The target is a sulfurtransferase from a fly (Diptera), or possibly one domain of it: MATYEEVKDIPNHPEKYLFDVRNESELKETGVLPASINIPLSELEKALNLPEEDFAQTYGRVKPAVDAVLIFSCKAGGRAARAANLASTLGFTNAKAYAGSWTEWQAKQS

The starting binder is an antibody Fv with a heavy and a light chain: VH: QITLKESGPTLVKPTQTLTLTCTFSGFALKYGSILVSWIRQPPGKALEWLASINYRDYKAYNPSLKSRLTVTKDTSKNQVVLTMTNMDPVDTATYYCARADLLTLDYWGQGTLVTVSS VL: DIQMTQSPSSLSTSVGDRVTITCRASQDIFSFLAWYQQKPGKAPKLLIYDASSLQSGVASRFSGSGSGTDFTFTISSLQPEDVATYFCQQAYILPVTFGQGTKLEIK

A model of the two together, with the target as the first chain:
Amino acid sequence: MATYEEVKDIPNHPEKYLFDVRNESELKETGVLPASINIPLSELEKALNLPEEDFAQTYGRVKPAVDAVLIFSCKAGGRAARAANLASTLGFTNAKAYAGSWTEWQAKQS
Amino acid sequence: QITLKESGPTLVKPTQTLTLTCTFSGFALKYGSILVSWIRQPPGKALEWLASINYRDYKAYNPSLKSRLTVTKDTSKNQVVLTMTNMDPVDTATYYCARADLLTLDYWGQGTLVTVSS
Amino acid sequence: DIQMTQSPSSLSTSVGDRVTITCRASQDIFSFLAWYQQKPGKAPKLLIYDASSLQSGVASRFSGSGSGTDFTFTISSLQPEDVATYFCQQAYILPVTFGQGTKLEIK
Repeated sequence: MATYEEVKDIPNHPEKYLFDVRNESELKETGVLPASINIPLSELEKALNLPEEDFAQTYGRVKPAVDAVLIFSCKAGGRAARAANLASTLGFTNAKAYAGSWTEWQAKQS
Repeated sequence: QITLKESGPTLVKPTQTLTLTCTFSGFALKYGSILVSWIRQPPGKALEWLASINYRDYKAYNPSLKSRLTVTKDTSKNQVVLTMTNMDPVDTATYYCARADLLTLDYWGQGTLVTVSS
Repeated sequence: DIQMTQSPSSLSTSVGDRVTITCRASQDIFSFLAWYQQKPGKAPKLLIYDASSLQSGVASRFSGSGSGTDFTFTISSLQPEDVATYFCQQAYILPVTFGQGTKLEIK
């Protein structure tokens, strides 16, 4: 389980990945977590199965290695937990959810 | 009709390498979130996950046993093979292969008892 | 690793009684929990997935509930064929882990 403090520190850790699995329209309404990459949950399996070159072209980041720290966020944590579960079945051994997600992030910015 | 069946030796000596084959039918290891997994159960004790393999050849191992385990697949034969080195009497258990759908083990083989003794 | 603590370790009740078994995870596993039945000398059989969803072909007297860290498995009216050991399993992340089991007997 990823904490607010771990997520807040992501910009200082270029080796870690913060994925926002909300739909693009939700991000346009609320804004984004710093240093996050948007991959909607419905597209996540396809994205994590892309060849390295295609992943980098699509998301502007090197495709994560299977042992990279992957943190998933959404609005309230449910989709983030499903994303971490899916990533585990695809071989990513350090996938975890930010359970508080946007709701917690927003509350702690004021 | 999904089935899995374990095959291999039922008796091994300490220090020997165990090789078990899982032969499955009724599904193919070529889609989505399906894995073939190996689980063991010592007599009268809890289940312990050993290893899993998916269609893209991702392999996951129980961290406490990782140095002793290898899992491979032959998708043309619908087979998954577990190799476990340096067997010890404490490794005596029933060994199961099972299908996982997102990490839930929805179909199990009947299991094979492997005894490790001199 | 996520530890699964199951209770009770054994219980003995009468046919027709309601049976309740609990499972606690050492961390939040949301609803990613499965329940298995294992009869002596047999492989486990999946009964419940996603904490509360009944596997196809499983009798409706079996049910599951809970989320987060605390989960409950219930047999609404115990039948003679339900004598078995029951296990929970977290299906959230690797390594998957199991409860120690609950041995169910009929008085």

The site centers on a target helix carrying Ala81, Arg82, Asn85 and Thr89. At the start, the light chain covers its earlier turns and nearby Met1, while the heavy chain gathers around Thr89 and reaches target Asn49. Binder residues are labeled heavy or light and numbered sequentially along each chain, not by an antibody scheme.

All structures and outcomes here come from computation, not from measurement. Each round tests a mutation against the reference, the best design so far.

Round 1 puts aspartate in place of heavy Leu102, in CDR-H3, and the variant underperforms in silico. The leucine rests against target Thr89, whereas the aspartate variant cannot be placed reliably on the target. A charge may be a poor substitute for that nonpolar contact.

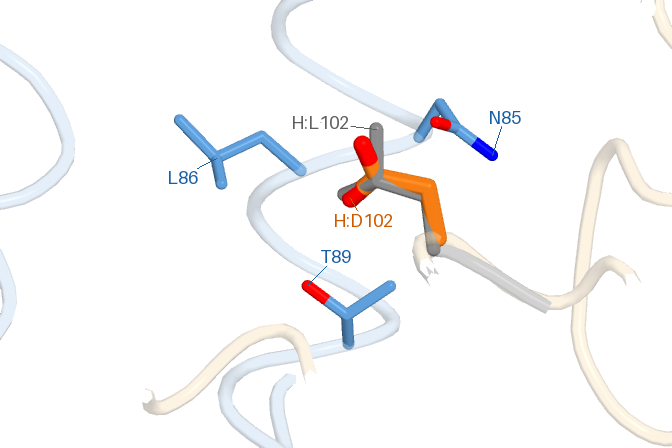
Aspartate (orange) in place of heavy Leu102 (gray), overlaid on the reference pose, with target Asn85, Leu86 and Thr89 (blue). Dashes in these pictures mark polar contacts in a single prediction; the text follows the consensus of the predictions, so the two can differ.

In round 2, glycine in place of light Phe30, in CDR-L1, lowers predicted affinity. The ring lies against target Met1 and Ala81, and without it the binding mode is uncertain. Glycine removes the side chain and can loosen a loop, and either could matter.

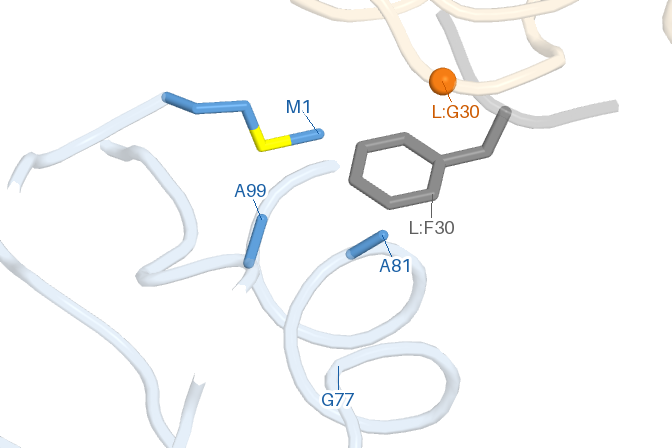
Glycine in place of light Phe30, with target Met1, Gly77, Ala81 and Ala99.

Valine in place of heavy Tyr58, in CDR-H2, is computed to be unfavorable in round 3. The tyrosine spreads over target Leu90, Gly91 and Thr93. A short, branched valine probably cannot cover that surface, though the modelled complex is too uncertain to show this.

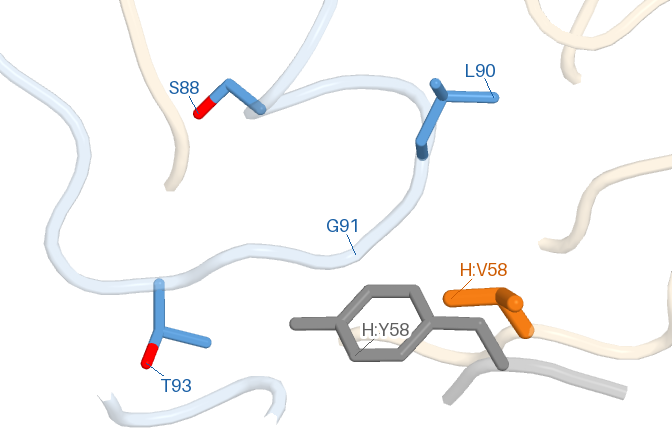
Valine in place of heavy Tyr58, with target Ser88, Leu90, Gly91 and Thr93.

Round 4 tries proline in place of heavy Leu102, and the predicted effect is negative. No dependable pose emerges. Proline may give up the leucine's contact with target Thr89 while also constraining the CDR-H3 backbone. The starting design remains the reference.

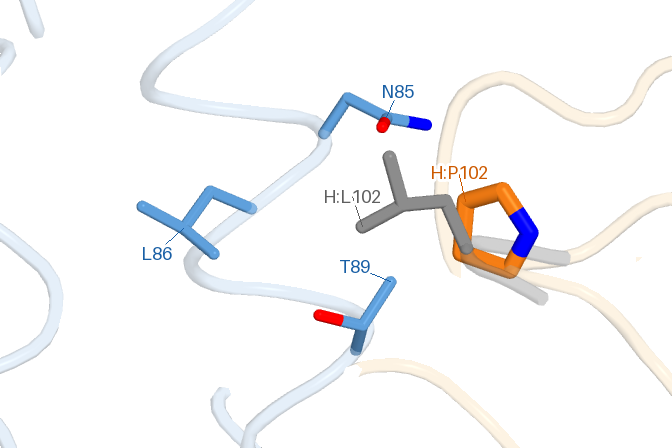
Proline in place of heavy Leu102, with target Asn85, Leu86 and Thr89.

With valine in place of light Phe32, in CDR-L1, the round 5 variant outperforms the reference in silico by a wide margin and replaces it. The phenylalanine presses on target Ala81, Arg82 and Asn85, while valine only grazes Gly78 and Arg82.

The whole binder also shifts. The backbone of heavy Gly32 gains a hydrogen bond to target Thr89, heavy Tyr58 trades target Gly91 for Ser88, and light Phe30 picks up target Gly77. Heavy Leu102 and Leu103 no longer lean on Thr89. The bulky ring may have been holding the Fv in a poorer position, so a side chain's own contacts can be a misleading guide to its value.

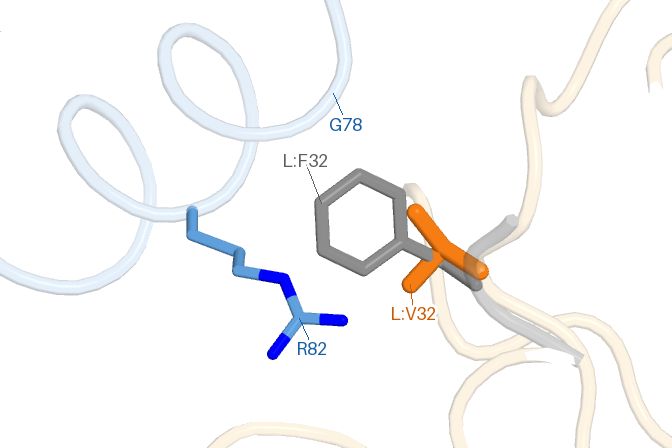
Valine in place of light Phe32, with the old binder overlaid on the new pose beside target Gly78 and Arg82.

Round 6 puts glutamine in place of heavy Leu102, and predicted affinity is lower. In the shifted pose, leucine nestles against target Arg82, Asn85 and Leu86, but glutamine merely brushes Arg82. Taken with aspartate and proline, this suggests a need for a nonpolar side chain with leucine's reach.

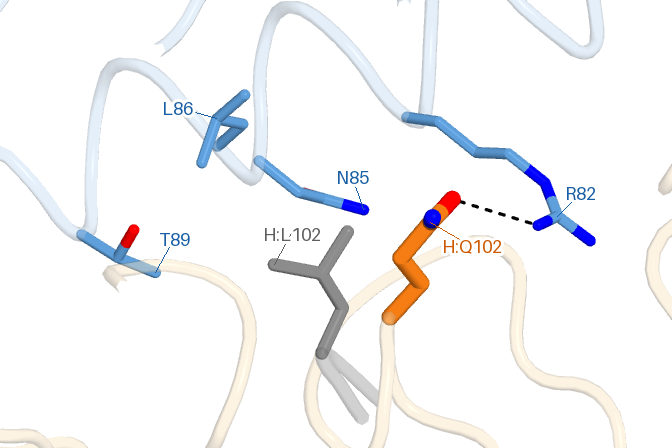
Glutamine in place of heavy Leu102, with target Arg82, Asn85, Leu86 and Thr89.

Methionine in place of heavy Tyr58 has a strongly negative predicted effect in round 7. The tyrosine now lies on target Ser88 and Thr89, and the methionine variant finds no convincing placement. Since valine also falls short, a flat ring seems to matter more than hydrophobicity alone.

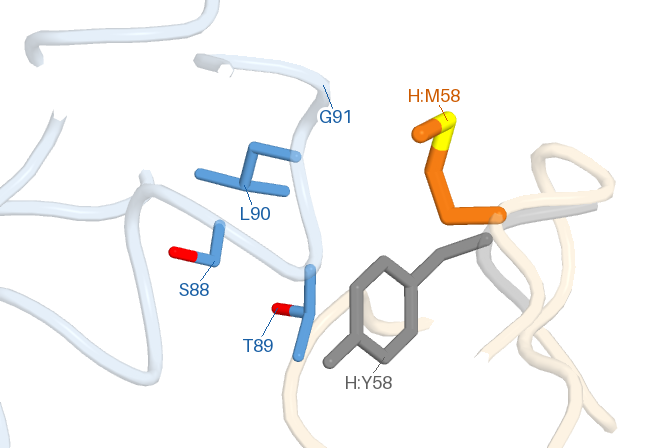
Methionine in place of heavy Tyr58, with target Ser88, Thr89, Leu90 and Gly91.

In round 8, asparagine in place of heavy Gly32, in CDR-H1, is computed to be highly unfavorable. The glycine backbone hydrogen-bonds to target Glu45 and Thr89, whereas the variant's interface is poorly defined. Such a close approach may leave no room for a side chain, or may require backbone angles that suit glycine.

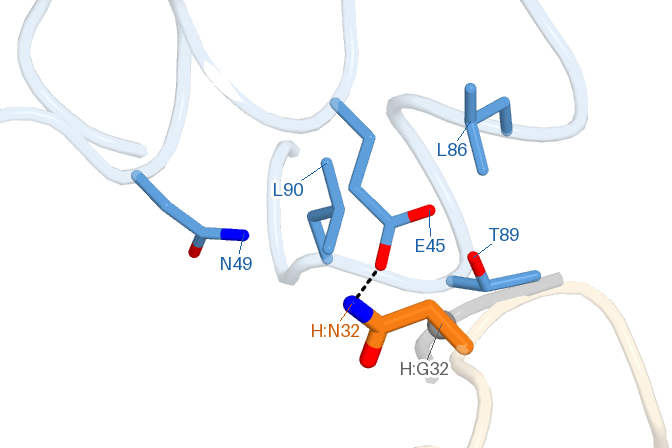
Asparagine in place of heavy Gly32, with target Glu45, Asn49, Leu86, Thr89 and Leu90.

Round 9 tests tryptophan in place of light Asp50, in CDR-L2, and predicted affinity is about the same. A salt bridge with target Arg82 gives way to packing against Gly78 and Arg82. Aromatic rings can lie favorably along arginine, so the new contact plausibly offsets the loss. The reference keeps aspartate.

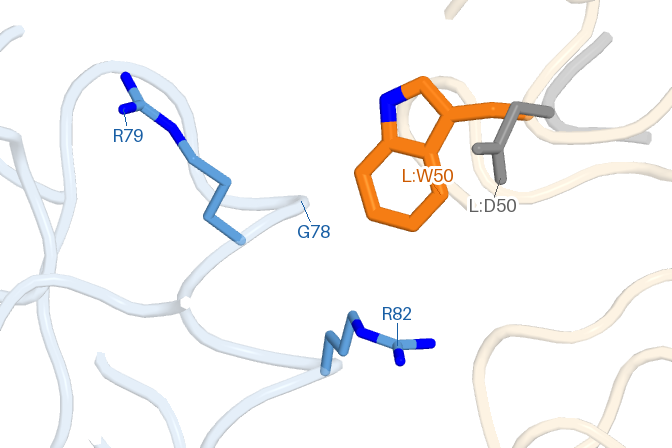
Tryptophan in place of light Asp50, with target Gly78, Arg79 and Arg82.

With histidine in place of heavy Leu35, in CDR-H1, the round 10 variant greatly underperforms in silico. The leucine has no consistent contact with the target in the reference, yet replacing it leaves the pose in doubt. Direct contacts do not explain this; the leucine may support the neighboring loops.

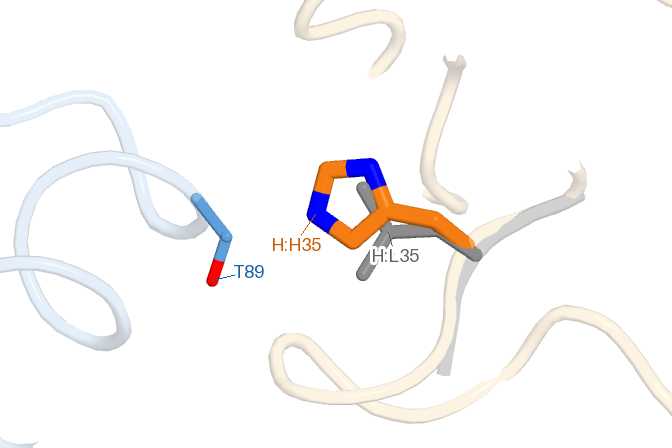
Histidine in place of heavy Leu35, overlaid on the reference pose, with target Thr89.

Round 11 puts aspartate in place of light Ser31, in CDR-L1, and predicted affinity is higher. Serine makes no lasting contact, and aspartate only skims target Gly78, which hardly accounts for the gain. Attraction to the positive charge of nearby target Arg82 is a reasonable inference. The mutation joins light Val32 in the reference.

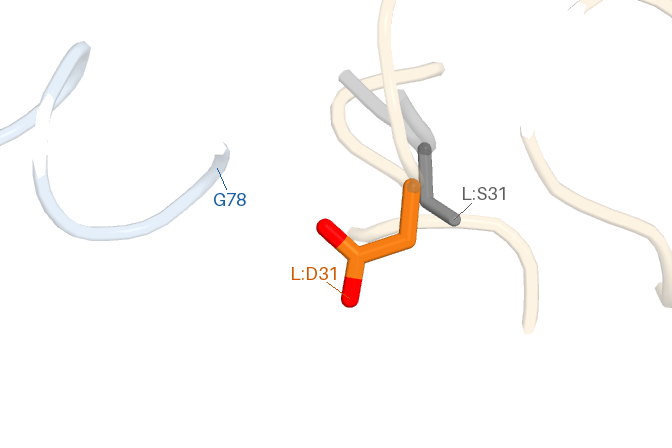
Aspartate in place of light Ser31, with target Gly78.

For tyrosine in place of heavy Leu35, in round 12, predicted affinity is far lower. The leucine now makes glancing contact with target Thr89, and the tyrosine variant has no trustworthy pose. As with histidine, a rigid ring with a polar group may fit badly in a space suited to leucine.

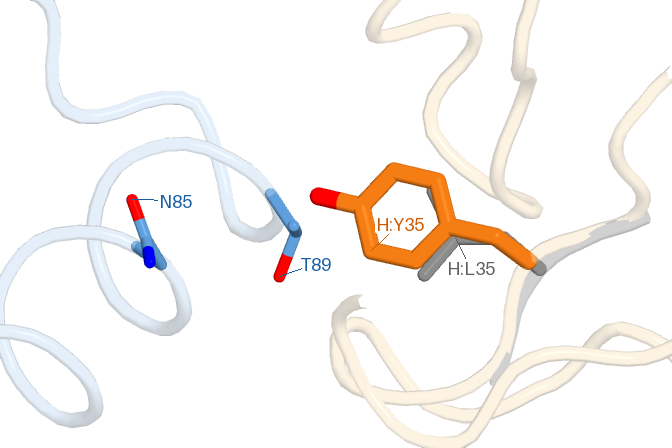
Tyrosine in place of heavy Leu35, overlaid on the reference pose, with target Asn85 and Thr89.

Glutamine in place of light Phe30 is computed to be roughly neutral in round 13. The ring covers target loop residues Ala76, Gly77 and Ala99. Glutamine instead hydrogen-bonds to the Ala76 backbone and lies along Gly77 and Gly78. Unlike glycine, it appears to supply a fair replacement for the lost packing. Phenylalanine stays in the reference.

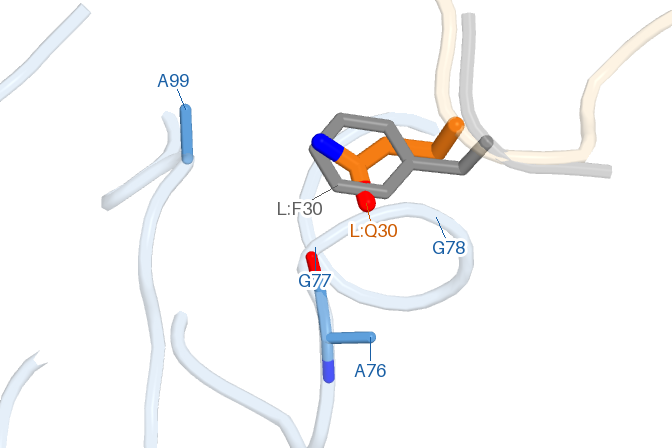
Glutamine in place of light Phe30, with target Ala76, Gly77, Gly78 and Ala99.

Round 14 tries valine in place of light Tyr92, in CDR-L3, and the predicted effect is positive, so the mutation is carried forward. The tyrosine's packing against target Met1 and Ala81 disappears, but the backbone hydrogen bond to target Asn85 survives. Light Phe30 takes over Met1 and Ala81 and lets go of target Ala76. The smaller residue may free room for the neighboring ring to settle.

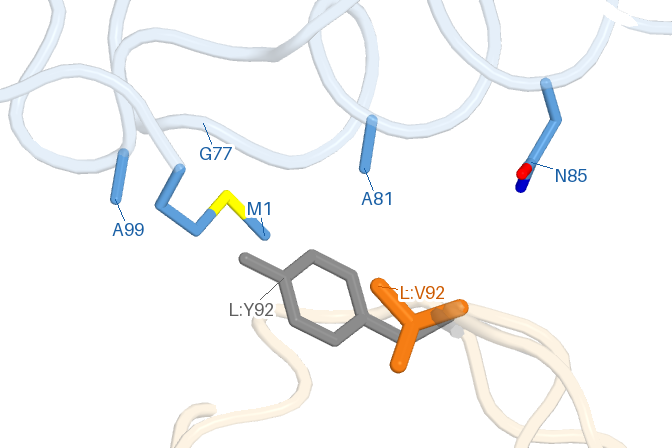
Valine in place of light Tyr92, with target Met1, Gly77, Ala81, Asn85 and Ala99.

In round 15, glutamine in place of heavy Asn54, in CDR-H2, is computed to be very unfavorable. Asparagine hydrogen-bonds to the backbone of target Thr89. Glutamine keeps that bond and adds further hydrogen bonding and packing with the same residue, so the contacts do not explain the loss. Fitting the longer side chain may introduce strain.

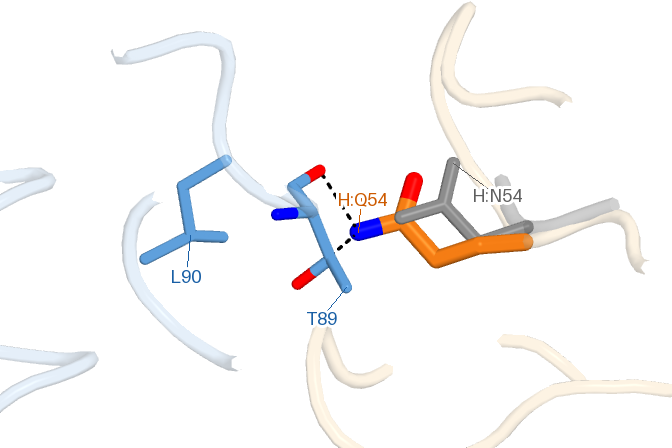
Glutamine in place of heavy Asn54, with target Thr89 and Leu90.

Round 16 puts phenylalanine in place of heavy Tyr58, leaving predicted affinity essentially unchanged. Both rings sit on target Ser88 and Thr89, which suggests that the hydroxyl is dispensable and the ring does the work. The reference retains tyrosine.

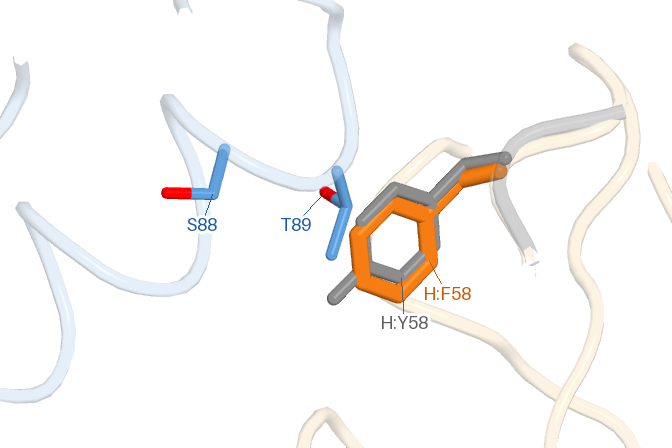
Phenylalanine in place of heavy Tyr58, with target Ser88 and Thr89.

The best design overall is the reference from round 14: VH: QITLKESGPTLVKPTQTLTLTCTFSGFALKYGSILVSWIRQPPGKALEWLASINYRDYKAYNPSLKSRLTVTKDTSKNQVVLTMTNMDPVDTATYYCARADLLTLDYWGQGTLVTVSS VL: DIQMTQSPSSLSTSVGDRVTITCRASQDIFDVLAWYQQKPGKAPKLLIYDASSLQSGVASRFSGSGSGTDFTFTISSLQPEDVATYFCQQAVILPVTFGQGTKLEIK

It carries aspartate in place of light Ser31, valine in place of light Phe32 and valine in place of light Tyr92. It far outperforms the start in silico, and its interface is modelled with confidence. In this model, light Asp31 joins light Asp50 in forming salt bridges with target Arg82.

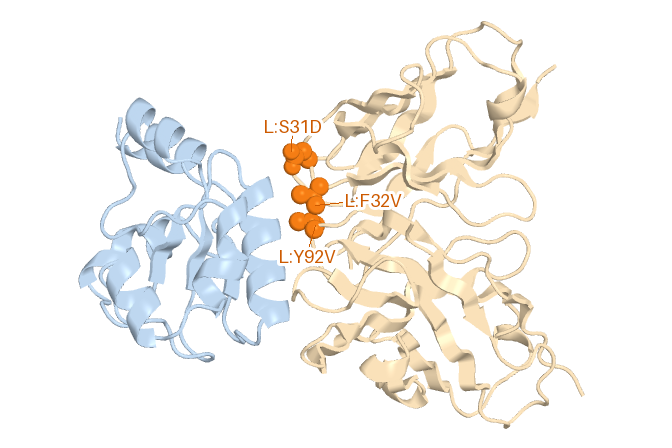
The final complex, with the target pale blue, the binder pale orange and the side chains that differ from the start as orange spheres.

On the heavy chain, the predictions favor a close fit around the end of the target helix. That means glycine at 32 for backbone bonds to target Glu45 and Thr89, asparagine at 54 for the Thr89 backbone, and an aromatic ring at 58 over Ser88 and Thr89. Leucine is preferred at heavy 102, against target Arg82, Asn85 and Leu86, and at heavy 35, despite little direct contact. Heavy Arg56 bonds to target Asn49 and the Leu90 backbone, and heavy Leu103 rests on target Asn85, but neither is tested by mutation.

On the light chain, they favor compact valines at 32 and 92, with the backbone of 92 bonded to target Asn85, and aspartate at 31 near target Arg82. There is more latitude at light 30, where phenylalanine or glutamine can cover the target loop around Gly77, and at light 50, where aspartate or tryptophan can engage Arg82.

The predictions disfavor the original large rings at light 32 and 92, and glycine at light 30. On the heavy chain, they argue against histidine or tyrosine at 35, asparagine at 32, a longer amide at 54, loss of the ring at 58, and polar residues or proline at 102.